Side-chain substitutions in a nanobody designed against a clostridial FeoA-like protein

The nanobody covers a surface where helices lie beside an exposed strand on its target, a ferrous iron transporter FeoA-like domain-containing protein from Clostridia. The site combines hydrophobic side chains with several lysines and arginines.

Target sequence: MTLKQGKNNQTYQVLSIKTEQKLERRLEALGLTQGTHITILNNDKKGSLTAKFRGTRFALGKRIADHIEVKEVPCS

Starting nanobody sequence: EVQLVESGGGLVQPGRSLTLSCAASGFPVSTVEVGWYRQAPGKQRELVAAIGFEMLGYADSVKGRFTISRDNAKNSIYLQMNSLRPEDTALYYCAAYFGDTEKQYWGQGTQVTVSS

Structure prediction before any mutation:
């Protein structure tokens, strides 16, 4: 599933980032890497998604969020 | 040549506000990702805030208190810091990341000290 398809207050694990290579490398440098746990704080259906990972929160544009593949993480 | 020069740091009491400024030269700030980082003594440099074309991010520790902005007319980047706490004490760096070359540039830093 893509990160954009995720639900508020749910945590996912990043499987891959299917953007262009330079953007992928930049996202990884900002802490968004394969295996990172990412929690959706707000998923605006019109565009942006706010997510938290590695102690940081980002508002990510739709084009970025649509190209991050994730899987569900079991509840606590 | 790419240059970033920070200013606005100083000694302030807890609960007060500061505005950091970063004057950029050699490039338009509107064309790159810009951000503020900080490094406290004995700690790793951490991202405070970043603003780019399709992203805006803040560290959890500064959520709701700090705001990053750009002024394209002055070619400058700002960090508005409100409700300052002693744990915000650090050397604050302005940074610019050029996505097309994948190069990142840093200023020399400005010291912010929050103490009573």
């Amino acid at each position: 599933m893509t990160l954009k398809q995720g639900k508020n207050n749910q945590t996912y694990q990043v499987l891959s980032i299917k953007t262009e290579q330079k953007l992928e490398r930049r996202l990884e440098a900002l802490g968004l890497t394969q295996g990172t746990h990412i929690t959706i704080l707000n998923n605006d259906k019109k565009g942006s998604l706010t997510a938290k990972f590695r102690g940081t929160r980002f508002a990510l544009g739709k084009r970025i969020a649509d190209h991050i593949e994730v899987k569900e993480v079991p509840c606590s | 040549e790419v240059q970033l020069v920070e200013s606005g740091g100083g000694l302030v009491q807890p609960g007060r506000s500061l505005t950091l400024s970063c004057a950029a030269s050699g490039f338009p700030v509107s064309t790159v990702e810009v951000g503020w980082y900080r490094q406290a003594p004995g700690k790793q440099r951490e991202l405070v805030a970043a603003i780019g074309f399709e992203m805006l991010g803040y560290a959890d520790s500064v959520k709701g208190r700090f705001t990053i902005s750009r002024d394209n007319a002055k070619n400058s980047i700002y960090l508005q810091m409100n409700s300052l706490r002693p744990e915000d004490t650090a050397l604050y760096y302005c940074a610019a990341y050029f996505g097309d070359t994948e190069k990142q540039y840093w200023g020399q830093g400005t010291q912010v000290t929050v103490s009573s």

Numbering is sequential along each chain and follows no antibody scheme. All structures and outcomes reflect how a computational model sees the interface, and none is measured.

Initially, binder CDR2 residues Glu54, Leu56 and Tyr58 and framework residue Asp60 form backbone hydrogen bonds with target Gly61, Ala59, Arg57 and Gly55, respectively. CDR1 and CDR3 meet the target helix bearing Lys22, Arg25 and Arg26. Each trial modifies the working design, the best variant so far.

Trial 1 changes binder Glu54 to Gly. In silico, affinity declines relative to the starting design. Glu54 forms a salt bridge with target Arg63 and rests against Ile64. Glycine can supply neither side-chain contact, and the variant cannot be placed reliably on the target.

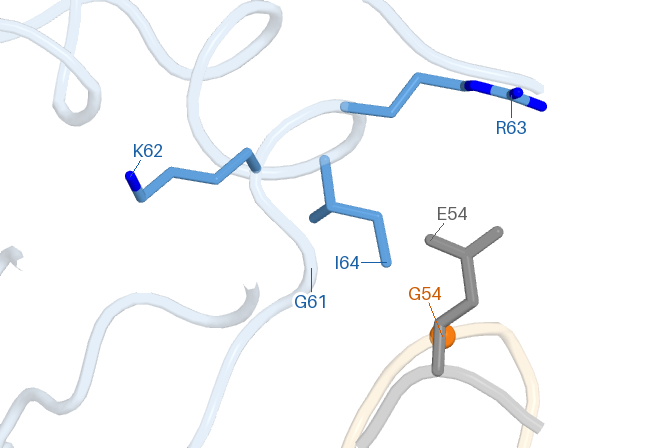
Glu54 to Gly near target Gly61, Arg63 and Ile64, with the old side chain gray, the new residue orange and target residues blue. Here and below, any dashes link polar atoms that lie close in one sampled model; the description keeps to bonds found in a majority of the models.

Trial 2 combines Glu33 to Gln in CDR1 with Leu56 to Asp and Gly57 to Glu in CDR2. What the set does is reduce predicted binding, leaving no dependable pose. It removes the charge paired with target Arg26 and puts acids in the strand-pairing segment, but these effects cannot be separated.

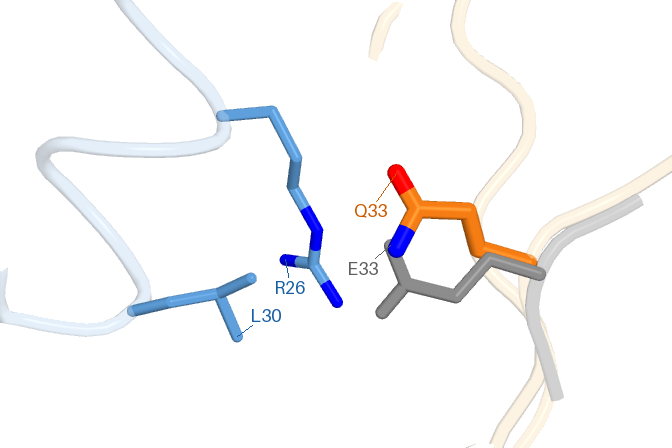
Glu33 to Gln, overlaid on the earlier pose, with target Arg26 and Leu30.

Trial 3 changes CDR2 Phe53 to Asp. The predicted consequence is weakened binding. Phe53 has no consistent target contact and the variant's placement is uncertain, so contacts do not explain the loss.

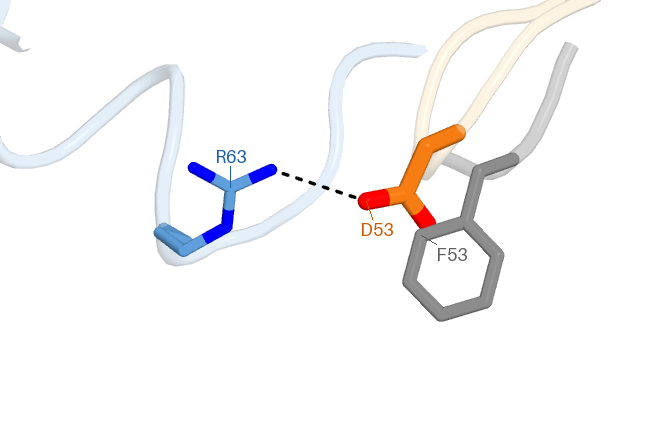
Phe53 to Asp, with target Arg63.

Trial 4 changes binder Leu56 to Tyr. Computed affinity falls below that of the working design, and no reliable pose emerges. Leu56 bonds to target Ala59 through its backbone, a pairing that a bulkier ring may disturb.

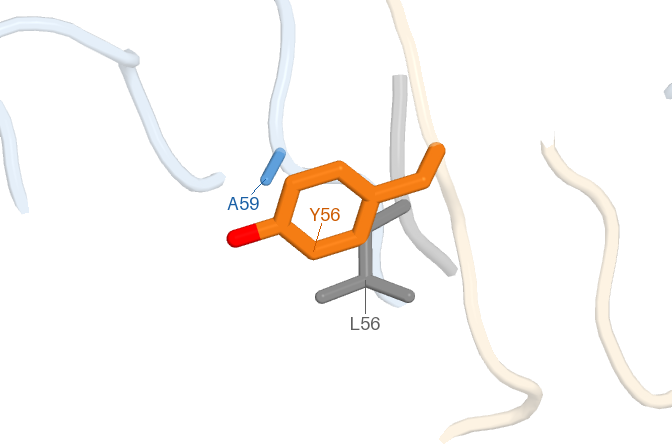
Leu56 to Tyr, with target Ala59.

Trial 5 changes binder Tyr58 to Gly. Its effect is to reduce modelled binding. Tyr58 pairs with the backbone of target Arg57, whereas the variant has no settled position. Glycine retains the necessary backbone groups, but its flexibility may loosen the strand.

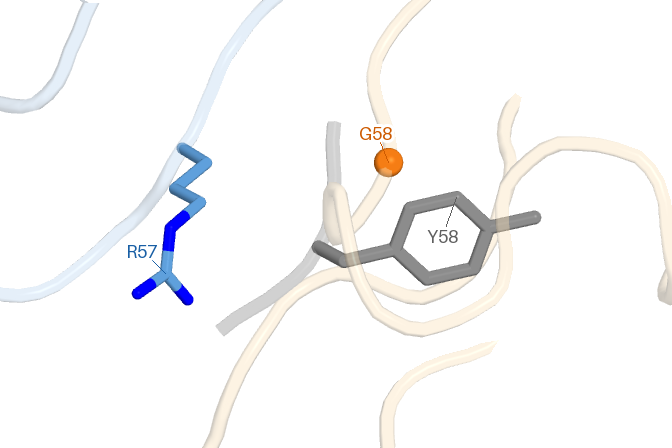
Tyr58 to Gly, with target Arg57.

Trial 6 changes binder Phe53 to Gln. The result is weaker predicted binding, with an uncertain pose. Neutral glutamine loses as aspartate does, which suggests that the aromatic ring matters despite lacking a steady contact, perhaps by shaping CDR2.

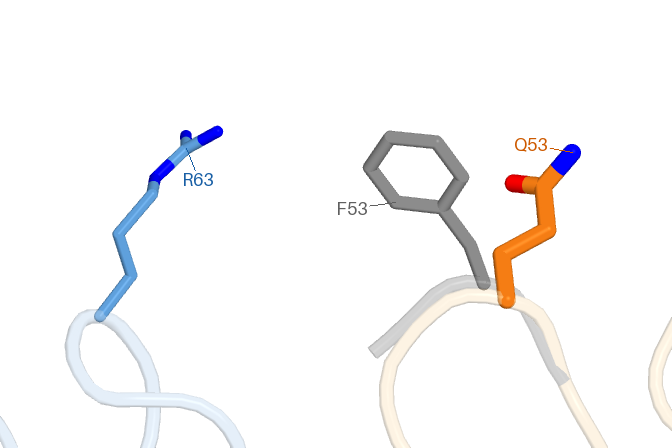
Phe53 to Gln, with target Arg63.

Trial 7 changes binder Glu33 to Gln alone. In silico, affinity improves, and this variant becomes the working design. The salt bridge to target Arg26 becomes a hydrogen bond, and binder Met55 gains packing against target Leu27. A neutral polar partner thus appears sufficient for Arg26, and the loss in trial 2 probably involves its CDR2 substitutions.

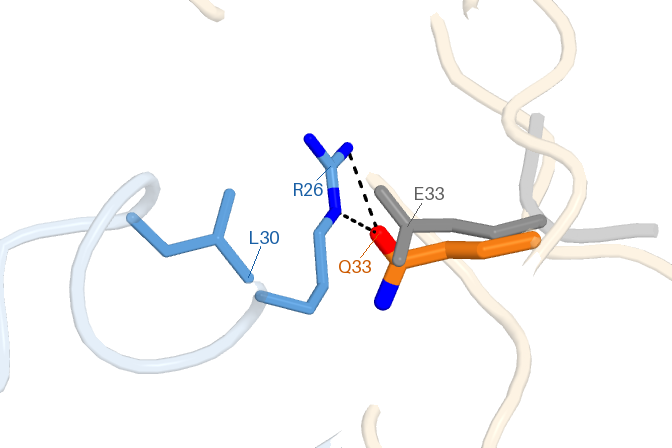
Glu33 to Gln, with target Arg26 and Leu30.

Trial 8 changes binder Glu54 to Gly, now with Gln33 present. What this does is sharply reduce predicted binding. The side chain that reaches target Arg63 and Ile64 is again removed and no convincing pose results, suggesting that this design still depends on it.

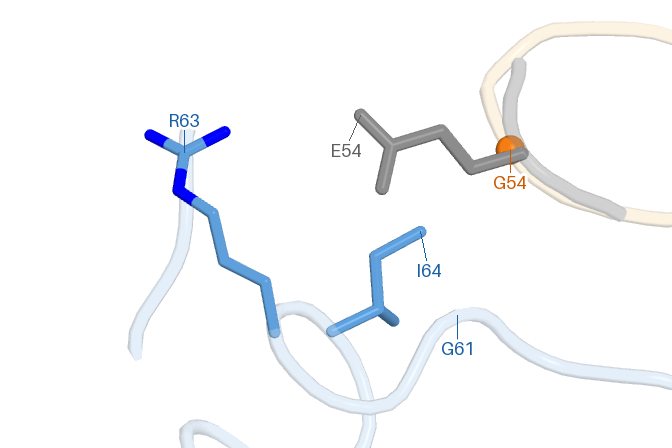
Glu54 to Gly, with target Gly61, Arg63 and Ile64.

Trial 9 changes binder Gln33 to Glu, Gly57 to Ala and CDR3 Gln104 to Trp. The computed consequence is greatly weakened binding, without a reliable pose. Both glutamines hydrogen-bond to target Arg26 in the working design, while Gly57 grazes target Arg57 and Phe58. Crowding at either site is plausible, but no substitution can be singled out.

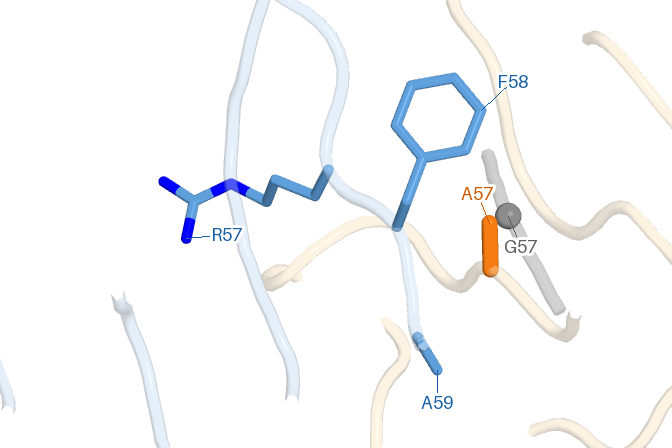
Gly57 to Ala, with target Arg57, Phe58 and Ala59.

Trial 10 combines Ala59 to Pro in CDR2 with Tyr97 to Asn and Glu102 to Lys in CDR3. Modelled affinity drops far below that of the working design, and the new contacts are uncertain. Beforehand, binder Ala59 skims target Gly55 and Thr56, Tyr97 lies against target Arg26, and Glu102 touches target Lys22 and forms a salt bridge with Arg25. Backbone strain from proline, lost aromatic packing and repulsion from the basic helix could each contribute.

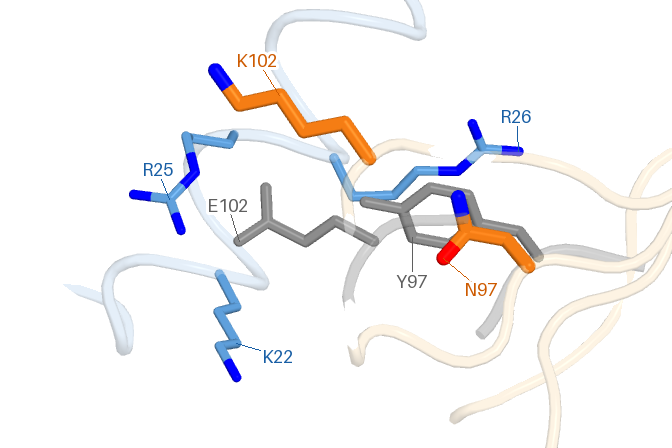
Glu102 to Lys and Tyr97 to Asn, overlaid on the earlier pose, with target Lys22, Arg25 and Arg26.

Trial 11 changes CDR1 Thr31 to Ser. Removing this methyl group reduces predicted binding. Neither residue touches the target consistently, so the contacts offer no explanation.

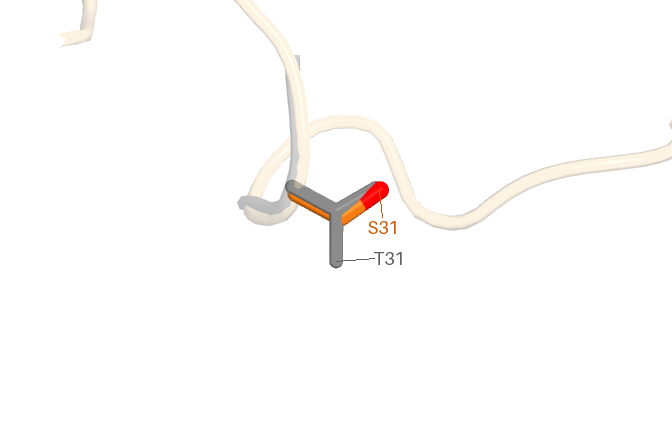
Thr31 to Ser, with no target residue near enough to draw.

Trial 12 changes binder Tyr58 to Trp. The expected consequence is much weaker binding. The variant has no trustworthy pose in which to assess the backbone bond to target Arg57. Since glycine also loses here, the position seems suited to tyrosine's size and shape.

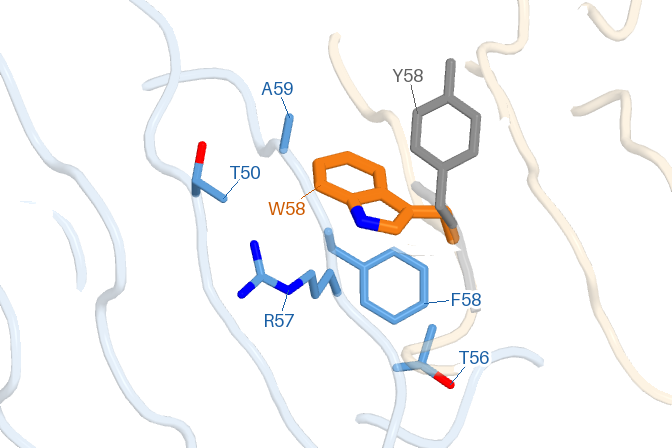
Tyr58 to Trp, with target Thr56, Arg57, Phe58 and Ala59.

Trial 13 changes binder Gln33 to Glu, Glu54 to Gly and CDR3 Gly99 to Leu. In silico, affinity improves over the working design, and all three are carried forward. Glu33 restores the salt bridge to target Arg26, which also gains a hydrogen bond from binder Tyr37. Gly54 keeps only the backbone bond to target Gly61. Where Gly99 merely brushes target Lys22, leucine packs against both Lys22 and Leu23. This added nonpolar contact may offset the loss of Glu54, which is costly alone, although no variant isolates Leu99.

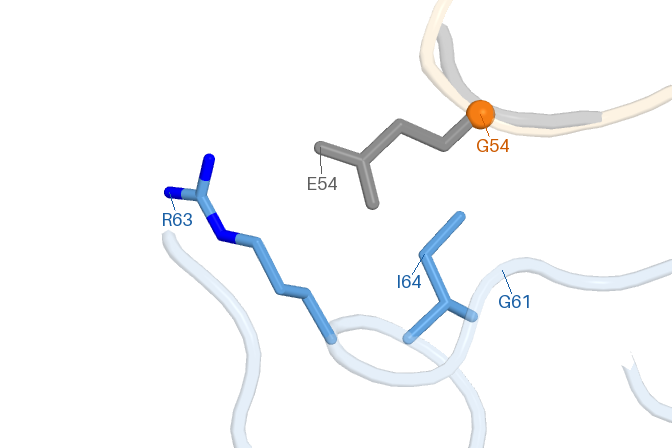
Glu54 to Gly in trial 13, with target Gly61, Arg63 and Ile64.

Trial 14 changes CDR2 Met55 to Ile. Its effect is to reduce computed binding. Methionine contacts target Leu27, Leu30, Leu60 and Ile64, whereas isoleucine meets Phe58 and Leu60. The shorter, branched side chain apparently stays by the strand and cannot reach the helices.

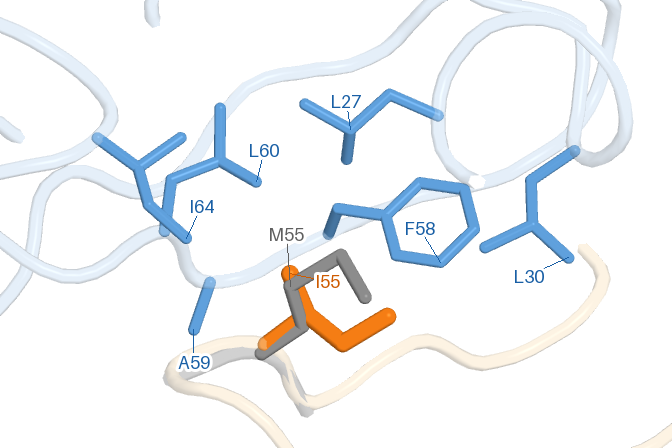
Met55 to Ile, with target Leu27, Leu30, Phe58, Leu60 and Ile64.

Trial 15 changes binder Gly57 to Lys. The predicted consequence is greatly weakened binding, with no dependable placement. Glycine sits close to target Arg57 and Phe58. Variants carrying glutamate or alanine here also lose, albeit alongside other substitutions, so limited room is a likelier shared cause than charge.

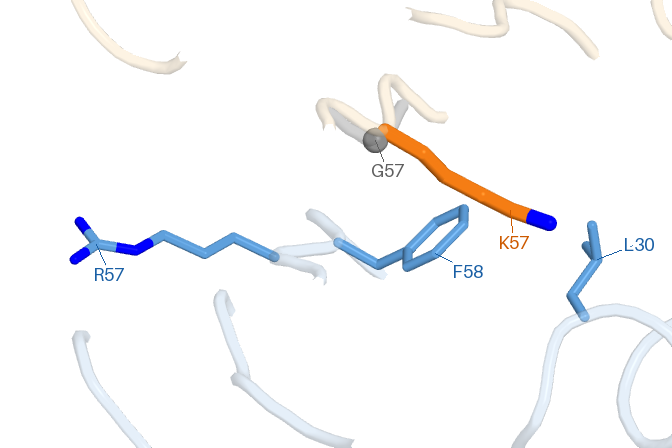
Gly57 to Lys, overlaid on the earlier pose, with target Leu30, Arg57 and Phe58.

Trial 16 changes binder Phe53 to Tyr. Modelled affinity improves over the working design, and the substitution is kept. Phenylalanine lightly touches target Leu23 and Ile64, and tyrosine only grazes Ile64. Elsewhere, binder Leu47 regains packing against target Phe58, and binder Asp60 gains contact with target Thr56. The result fits an aromatic preference, though local contacts do not explain the hydroxyl's benefit.

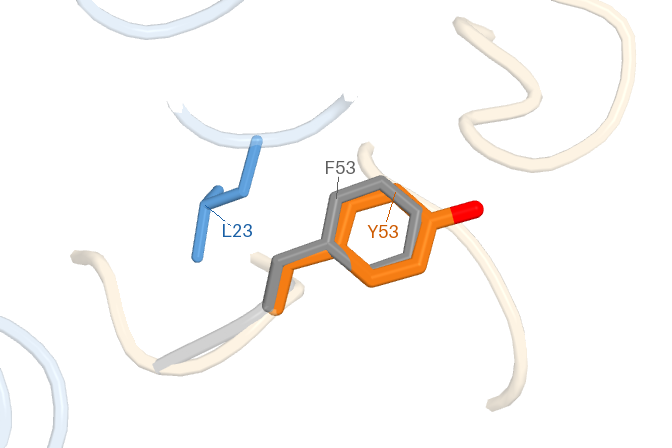
Phe53 to Tyr, with target Leu23.

The best design overall differs from the start by Phe53 to Tyr, Glu54 to Gly and Gly99 to Leu. Its predicted binding ranks far above that of the start, with moderate confidence in the modelled interface.

Final nanobody sequence: EVQLVESGGGLVQPGRSLTLSCAASGFPVSTVEVGWYRQAPGKQRELVAAIGYGMLGYADSVKGRFTISRDNAKNSIYLQMNSLRPEDTALYYCAAYFLDTEKQYWGQGTQVTVSS

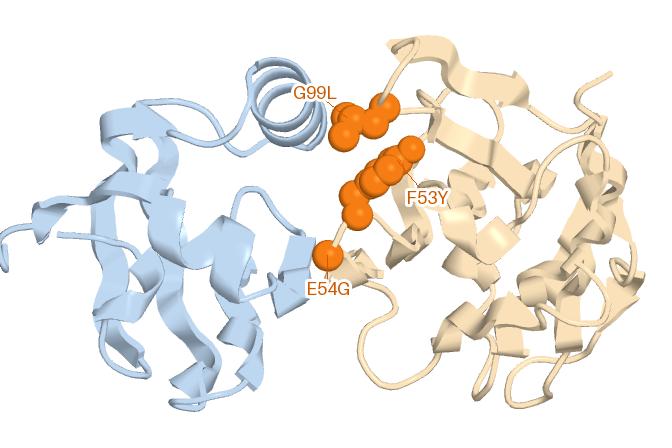
The final complex, with the target pale blue, the binder pale orange and side chains that differ from the start as orange spheres.

The predictions favor a binder that pairs its backbone with the target's exposed strand and flanking loops through positions 54, 56, 58 and 60. Within this binder segment they favor an aromatic residue at 53, preferably tyrosine, a long, flexible Met55 for the hydrophobic patch, and Leu56, Gly57 and Tyr58 along the strand. Binder Leu47 and Leu99 extend the nonpolar contact, and glycine at 54 is favored only in the company of Glu33 and Leu99.

Around the target's basic residues, the predictions favor acidic, polar and aromatic partners: binder Glu33 or Gln33, Tyr37 and Tyr97 for target Arg26, binder Asp100 and Glu102 for target Lys22 and Arg25, and binder Asp60 for target Lys52 and Arg57. In the binder, they disfavor serine at 31, aspartate or glutamine at 53, isoleucine at 55, tyrosine at 56, lysine and probably other side chains at 57, and glycine or tryptophan at 58. Positive charge facing the basic helix also looks unfavorable, although that evidence comes only from combined substitutions.